# Fitting a helical minibinder to PaaC

This site poses a problem of mixed chemistry. Leucines, cysteines and aromatic rings lie among acidic and other polar side chains, so a binder has to cover nonpolar surface while accommodating groups that would otherwise hydrogen-bond to water. The target is phenylacetate-CoA oxygenase subunit PaaC from Bacteroidota, and the binder was a 66-residue, three-helix miniprotein. All structures and changes in binding below were computed, not measured.

Target sequence: MKKDLYNFAIRMGDTSWILSHRLCELCSYGPFLEEDLAMTNIGLDHIGQSEEWLKYAAELSDENIDADFLAYRRKEKEYRNVQLVEFPNEDFAYVVVRQFFMDVYNYLLYSKLTNSKDTTFAAIAQKSLKEVRYHLRHSSNWMVRLGDGTSESHERLQNAVNDLWFYTGDLFVMPESEQNLAKDGIIPDLAGLESDWNKMVMEVFNEAGMQKPEYEVLASGSFDGQHTEYMGFMLCEFQYLPNMLQDAKW

Starting binder: MRRLRDFFRREGMPNFRMFRLFLRDFLDFLRENRDADDEEFERAFDDFLDEMEDRFRDEYRRHLGR

Co-folded model of the target and the binder:
């Protein structure tokens, strides 16, 4: 139970943590100043969500650690974020599609988590759900704007959909620890969210003029610490100084 | 001219407090410069990054000196 709660809190905290870094890479590259403002605010929301999840994970640990240690001091194989959030910001269409896929997932997940039998999970979800609703509205609107825009914006959006779809399967795979939490009413059945996620995504795709790509096999393995080639580069960027100071007196 | 990505690569974000500090100051920067033309914005952004670099060094010294 306590270890299962820790593992899920880590998954949630790491996912928002890595996504926040991708969002903040775009603070000066958005198509408009108002988009830089929006992405920065969405990034701050994810930083806050990550900190709440990682604070709880640290409390559930029997070790003398805190949220900052979990965010900055673990090795790549110890992170449990979904692989989708690791994908680089190739252009604005990739940012929009990645965010949209995550926003639909988070909306469905946090909506269910508000009723968790773990009171801390429920409290985090209740606080976060309002943010996620706004994130989803924002990313959904951009999907349609780019899809209905120029032929170039449409093509770029379709390329991003084609590349990122591979990583969406990872969202719904449940290890035994999460299956246990679902049986106990602590988290929803993540595999059960997939049908509603596809329905919501296809509604936006239809409006945006996007075609669902065909894959026989989708990515998985984040629950085992398997990551894309991009994760190592991200960790080098934000762990360099903290890891150099690991043994320093505070 | 230094990019935001190069800043993150060089300085890092060693804890949640410093990451929030950066983003909140960046929000203020964006609001203060919403009417700047491209050249004005680039100069202000370079100045902003130089200021944040100095603040991060000060925070690191304070953190290490505890």
């Amino acid at each position: 139970m306590k270890k299962d709660l820790y593992n899920f809190a880590i998954r949630m905290g790491d996912t928002s943590w890595i996504l926040s870094h991708r969002l903040c890479e775009l603070c000066s590259y958005g198509p408009f100043l108002e988009e830089d403002l929006a992405m920065t605010n969405i990034g701050l929301d994810h930083i806050g969500q990550s900190e709440e999840w990682l604070k709880y994970a640290a409390e559930l640990s029997d070790e003398n650690i805190d949220a900052d240690f979990l965010a900055y001091r673990r090795k790549e194989k110890e992170y449990r974020n979904v692989q989708l959030v690791e994908f680089p910001n190739e252009d604005f269409a990739y940012v929009v599609v990645r965010q949209f896929f995550m926003d639909v997932y988070n909306y469905l997940l946090y909506s269910k988590l508000t009723n968790s039998k773990d009171t801390t999970f429920a409290a985090i979800a209740q606080k976060s759900l309002k943010e996620v609703r706004y994130h989803l509205r924002h990313s959904s609107n951009w999907m349609v704007r780019l899809g209905d825009g120029t032929s170039e914006s449409h093509e770029r959006l379709q390329n991003a959909v084609n590349d990122l779809w591979f990583y969406t399967g990872d969202l719904f795979v449940m290890p035994e620890s999460e299956q246990n939490l679902a049986k106990d009413g602590i988290i929803p059945d993540l595999a059960g969210l997939e049908s509603d996620w596809n329905k919501m995504v296809m509604e936006v795709f239809n409006e945006a003029g996007m075609q669902k790509p065909e894959y026989e096999v989708l990515a998985s393995g984040s629950f085992d610490g398997q990551h894309t080639e991009y994760m190592g580069f991200m960790l080098c960027e934000f762990q360099y100084l903290p890891n150099m100071l690991q043994d320093a007196k505070w | 001219m230094r990019r935001l990505r190069d800043f993150f690569r060089r300085e890092g974000m060693p804890n949640f407090r410093m990451f929030r500090l950066f983003l909140r100051d960046f929000l203020d920067f964006l609001r203060e410069n919403r009417d700047a033309d491209d050249e004005e914005f680039e100069r202000a952004f370079d100045d902003f990054l130089d200021e944040m670099e100095d603040r991060f060094r000060d925070e690191y010294r304070r953190h290490l000196g505890r």

Each candidate was built from and compared with the baseline, meaning the best design up to that point. Substitutions always refer to the binder.

## 1. L27->D and R31->A

This pair was predicted to be severely damaging. In helix 2, L27 had rested against target L37, T40 and N41, while R31 only grazed target L37. The candidate could not be placed reliably on the target. Putting a carboxylate on a partly nonpolar patch was a plausible cause, though the two substitutions were not separated. The baseline stood.

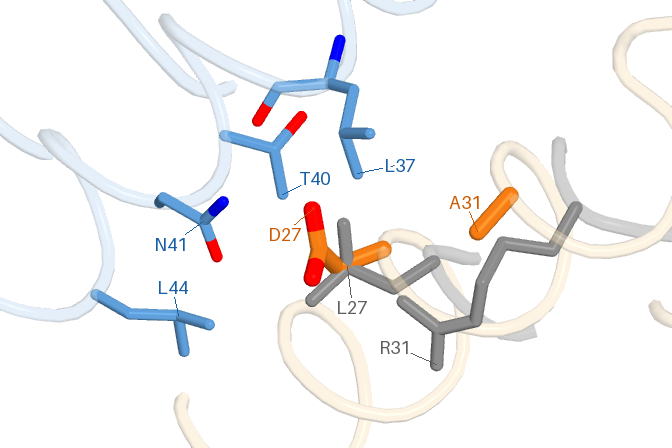
L27->D and R31->A near target L37, T40, N41 and L44, with old side chains gray, new ones orange and target residues blue. Each close-up shows one of several predicted models, with close polar atoms joined by dashes; a bond that most other predictions lack is treated as absent in the text.

## 2. R9->V

Valine here was predicted to boost binding greatly. R9, in helix 1, had lain against target E237 and formed a salt bridge with it; V9 kept the contact without the bridge. Exposed ion pairs often contribute little because water competes for both charges, but the contacts did not explain so large a gain. V9 entered the baseline.

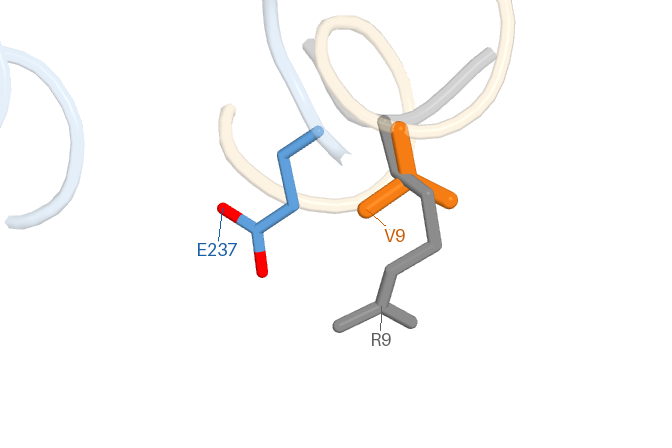
R9->V beside target E237.

## 3. M13->P and F16->H

Predicted binding diminished sharply, and no dependable complex emerged. Loop residue M13 had touched target H21, Y72 and F238, with a backbone-to-backbone hydrogen bond to F238. F16, in helix 2, had filled a pocket lined by target W17, I47, S50, E51, L54, A67, D68 and A71. Proline restricts the backbone and lacks an amide hydrogen, while histidine is smaller and more polar than phenylalanine. Either could have been responsible, and neither was kept.

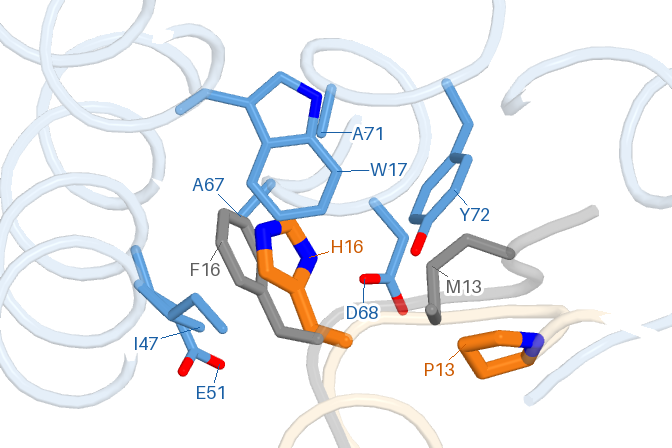
F16->H and M13->P near target W17, I47, E51, D68 and Y72.

## 4. F26->G

This substitution was predicted to be highly damaging on its own. The F26 ring in helix 2 had covered target C27, whereas glycine made no lasting contact. Binder L30 picked up C27, but the R5 bridge to target E237 and the M13 backbone bond to target F238 disappeared. Glycine probably both left a gap and loosened the helix. The baseline retained F26.

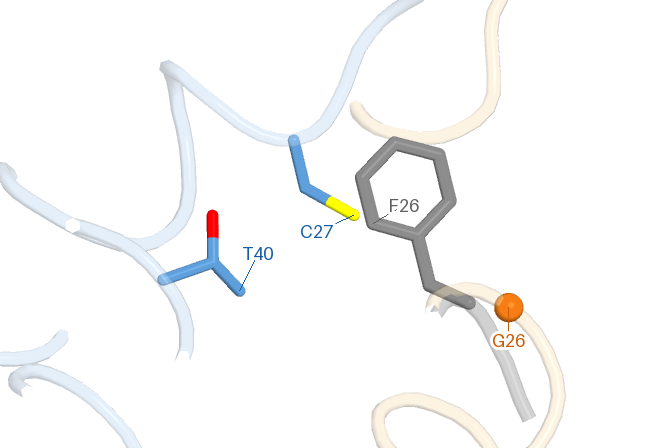
F26->G near target C27 and T40.

## 5. F16->W and R24->S

Together these were predicted to diminish binding drastically. F16 had occupied the pocket around target W17, I47 and L54, and R24, also in helix 2, had leaned on target L44. With no trustworthy pose, the new contacts were unknown. The larger indole may have overfilled the pocket, although losing the long arginine chain could also have mattered. Both were discarded.

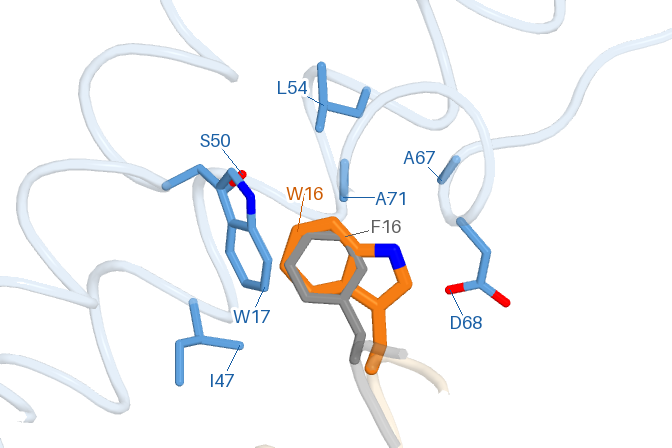
F16->W among target W17, I47, L54, A67 and A71.

## 6. R3->D and L4->V

The combination was predicted to be advantageous. In the N-terminal loop, R3 had merely brushed target S28; D3 lay against target Y29 and hydrogen-bonded to it. V4, in helix 1, preserved the leucine's contacts with target C24 and C27. Aspartate is a good acceptor and suits the start of a helix, which could explain the gain, but its share was not isolated. Both joined the baseline.

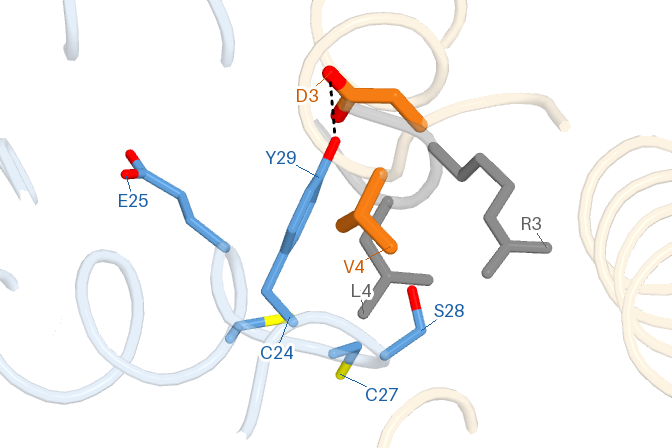
L4->V and R3->D near target C24, C27, S28 and Y29.

## 7. R10->M and L27->Y

These substitutions were predicted to diminish binding. Position 10, in helix 1, stayed peripheral, trading a glancing contact with target L241 for one with target Y240. Y27 met the same target residues as leucine had: L37, T40 and N41. The bulkier ring may have fitted less well, but the contacts offered no clear explanation. The baseline was unchanged.

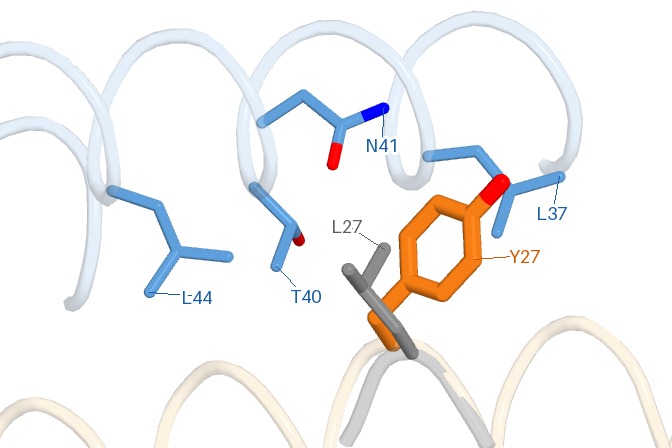
L27->Y against target L37, T40, N41 and L44.

## 8. M13->L and Y60->F

A steep drop in binding was predicted. L13 gave up methionine's contacts with target H21, Y72 and F238, including the backbone bond to F238, leaving a backbone hydrogen bond to Y72. In helix 3, Y60 had touched target L241, P242 and L245, whereas F60 touched L245 and W250. The whole binder shifted, and its F8 left target C24. Branching at 13 or the missing hydroxyl at 60 may have unsettled the fit. Neither was adopted.

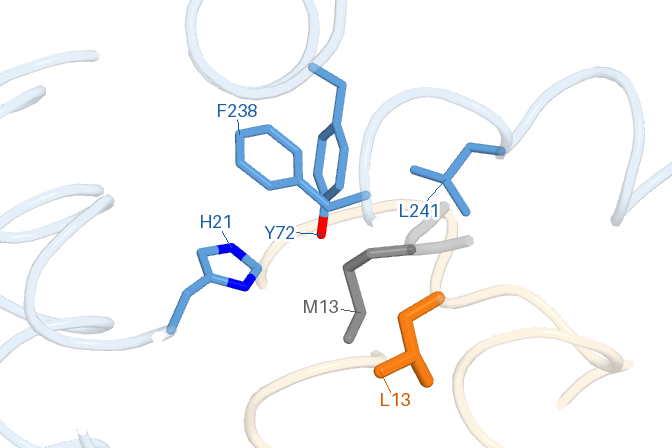
M13->L near target H21, Y72, F238 and L241.

## 9. F8->K and F16->H

This candidate's substitutions were predicted to be very damaging, leaving no credible bound arrangement. F8, in helix 1, had contacted target C24, and F16 had sat in the pocket by target W17. Both changes replaced a nonpolar ring with a more polar group that is costlier to remove from water. H16 had now appeared in two such candidates, suggestive evidence against it, though never alone. The baseline held.

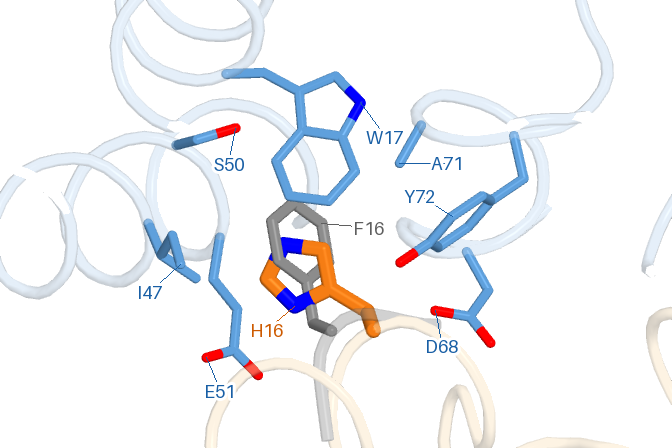
F16->H among target W17, I47, E51, D68 and Y72.

## 10. V9->R and F26->Y

The two were predicted to boost binding. R9 restored the salt bridge to target E237. Y26 kept the ring contact with target C27, reached D36 and T40, and hydrogen-bonded to target D36 and the S28 backbone. A hydroxyl can both donate and accept, suiting this polar rim. Since valine had earlier outperformed arginine at 9, tyrosine was the likelier source of the gain, although it was not tested alone. Both went into the baseline.

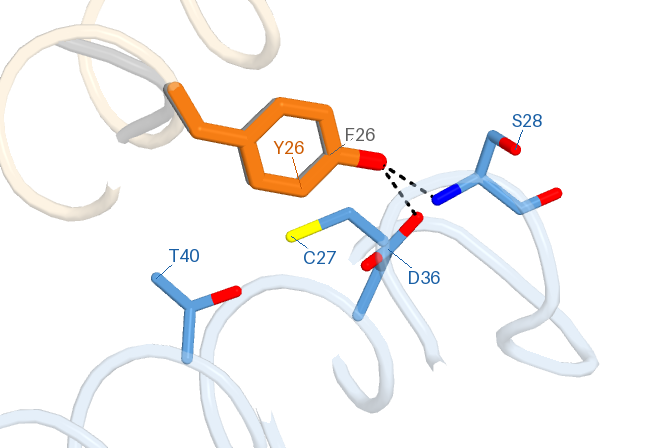
F26->Y near target C27, S28, D36 and T40.

## 11. M13->E and Y26->R

This pairing was predicted to diminish binding substantially. E13 kept the backbone bond to target F238 and added hydrogen bonds to target H21 and Y72. R26 still touched target C27, but exchanged tyrosine's bonds to D36 and S28 for bonds to T40 and the C24 backbone. Binder F41 and F45 also lost target S28. The new hydrogen bonds may not have repaid the cost of partly burying two charges. The candidate was set aside.

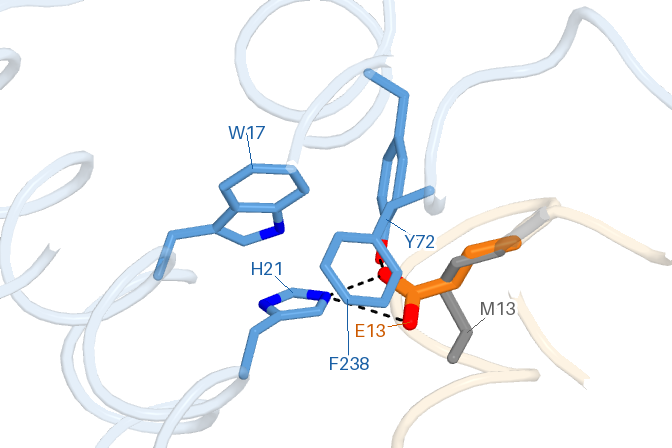
M13->E near target W17, H21, Y72 and F238.

## 12. L64->R

Arginine was predicted to be tolerated, with binding essentially unchanged. L64, in helix 3, had rested against target L245; R64 hydrogen-bonded to that residue's backbone instead, while binder V4 lost target C24. This edge position apparently accepted either kind of interaction. The baseline kept leucine.

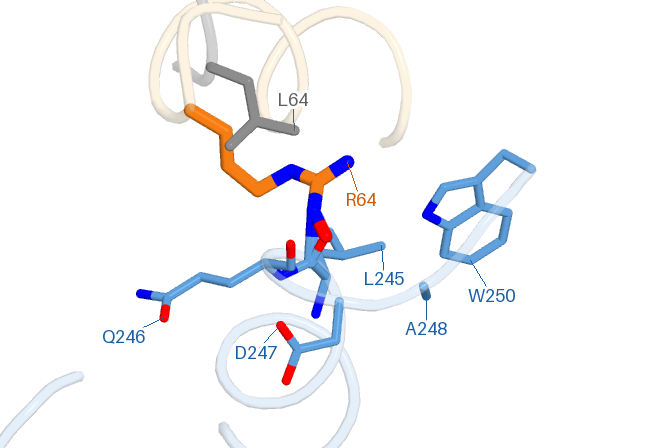
L64->R near target L245, Q246, D247 and W250.

## 13. R20->M and Y26->F

The pair was predicted to be strongly damaging. In helix 2, M20 replaced the salt bridge to target E51 with nonpolar contacts to target L44 and I47. F26 touched target C27 and F32 but lost the hydrogen bonds to D36 and S28, and binder V4 and F8 both left target C24. Those polar links may have held the helices in position, though their separate contributions remained unknown. R20 and Y26 stayed.

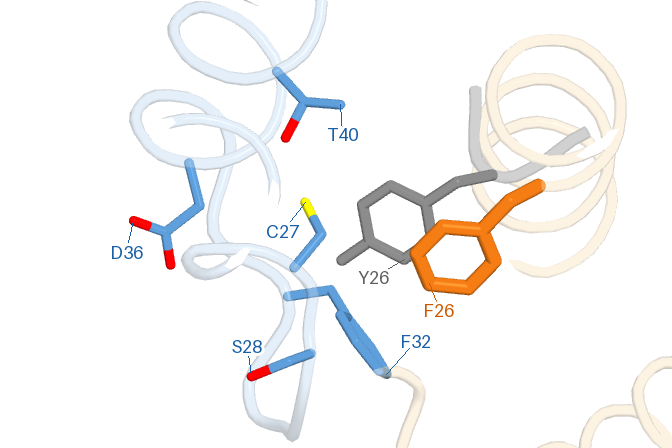
Y26->F near target C27, S28, F32, D36 and T40.

## 14. F22->I

This single substitution was predicted to diminish binding greatly. F22, in helix 2, had reached target C24, while isoleucine made no persistent target contact. Binder V4 also lost C24, and R5 lost its bridge to target E237. The shorter, β-branched side chain probably could not span the gap or support the neighboring helix as the ring had. F22 remained in the baseline.

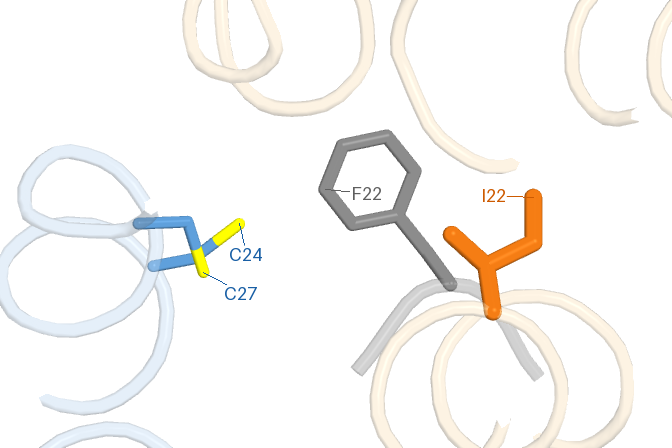
F22->I near target C24 and C27.

## 15. E11->F and G65->V

Both together were predicted to be tolerated, with no clear change in binding. E11, in helix 1, had only skimmed target L241, whereas F11 met target W250, as did binder Y60. Position 65, in the C-terminal loop, made no stable contact before or after. The added aromatic contacts may have been too exposed to help, or were offset by the loss of the R5 bridge to target E25. Neither was carried forward.

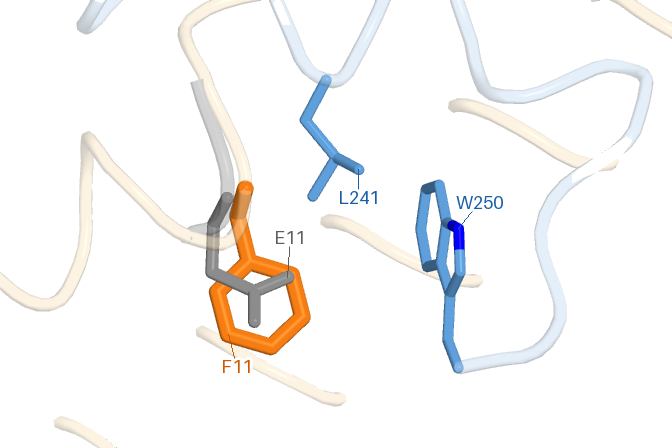
E11->F near target L241 and W250.

## 16. E11->P and L23->R

These changes were predicted to be severely damaging. Like the glutamate, P11 hardly engaged the target, but proline can disrupt helix 1. In helix 2, binder L23 had nestled among target C24, T40, G43, L44 and I47; R23 lost T40 and G43 and brought a charge into largely nonpolar surroundings. Either effect could account for the result, and the baseline was retained.

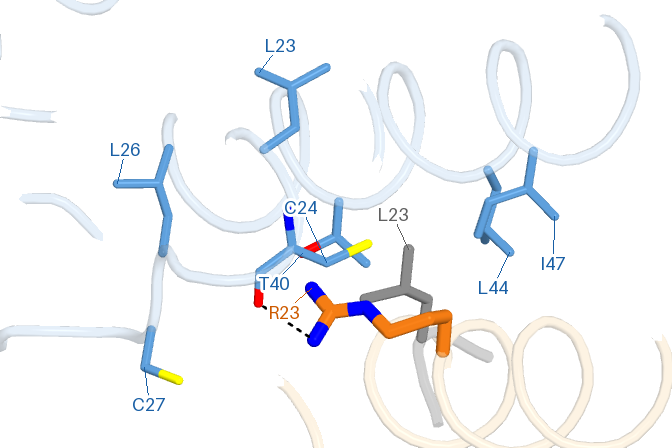
Binder L23->R among target C24, C27, T40, L44 and I47.

## What this target wants

The best design was candidate 10, predicted to bind far better than the start, with a confidently modelled interface. It carried R3->D, L4->V and F26->Y; position 9 had returned to arginine.

Final binder: MRDVRDFFRREGMPNFRMFRLFLRDYLDFLRENRDADDEEFERAFDDFLDEMEDRFRDEYRRHLGR

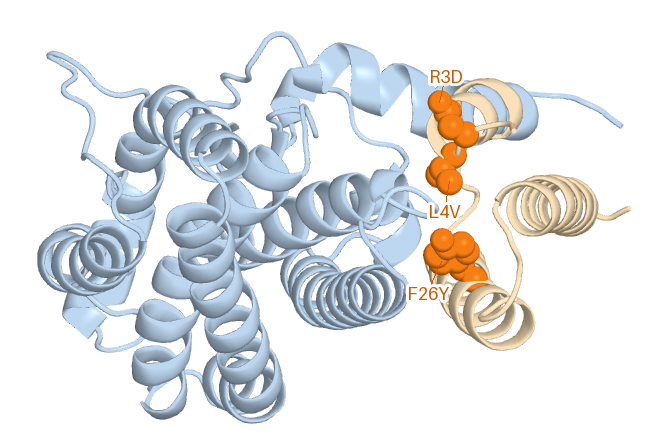
The final complex, with the target pale blue, the binder pale orange and side chains that differ from the start as orange spheres.

The predictions favored a largely nonpolar face on binder helix 2: F16 in the pocket by target W17, F19 and L23 over target C24 and I47, and L27 and L30 along target L37. The clearest single-substitution evidence supported keeping large side chains, here aromatic rings, at binder 22 and 26, over target C24 and C27. Binder F8, M13 and Y60 extended this surface, although evidence for them, as for F16, L23 and L27, came from paired changes.

At the rim, the predictions favored designs with well-placed polar groups: binder Y26 bonding to target D36 and S28, D3 to target Y29, and R20 to target E51. The salt bridge from binder 9 appeared dispensable, and 11, 64 and 65 allowed some variation.

The predictions argued against shrinking 22 or 26 and, less directly, against charges on the nonpolar face, replacing F16 with histidine or tryptophan, and proline at 11 or 13.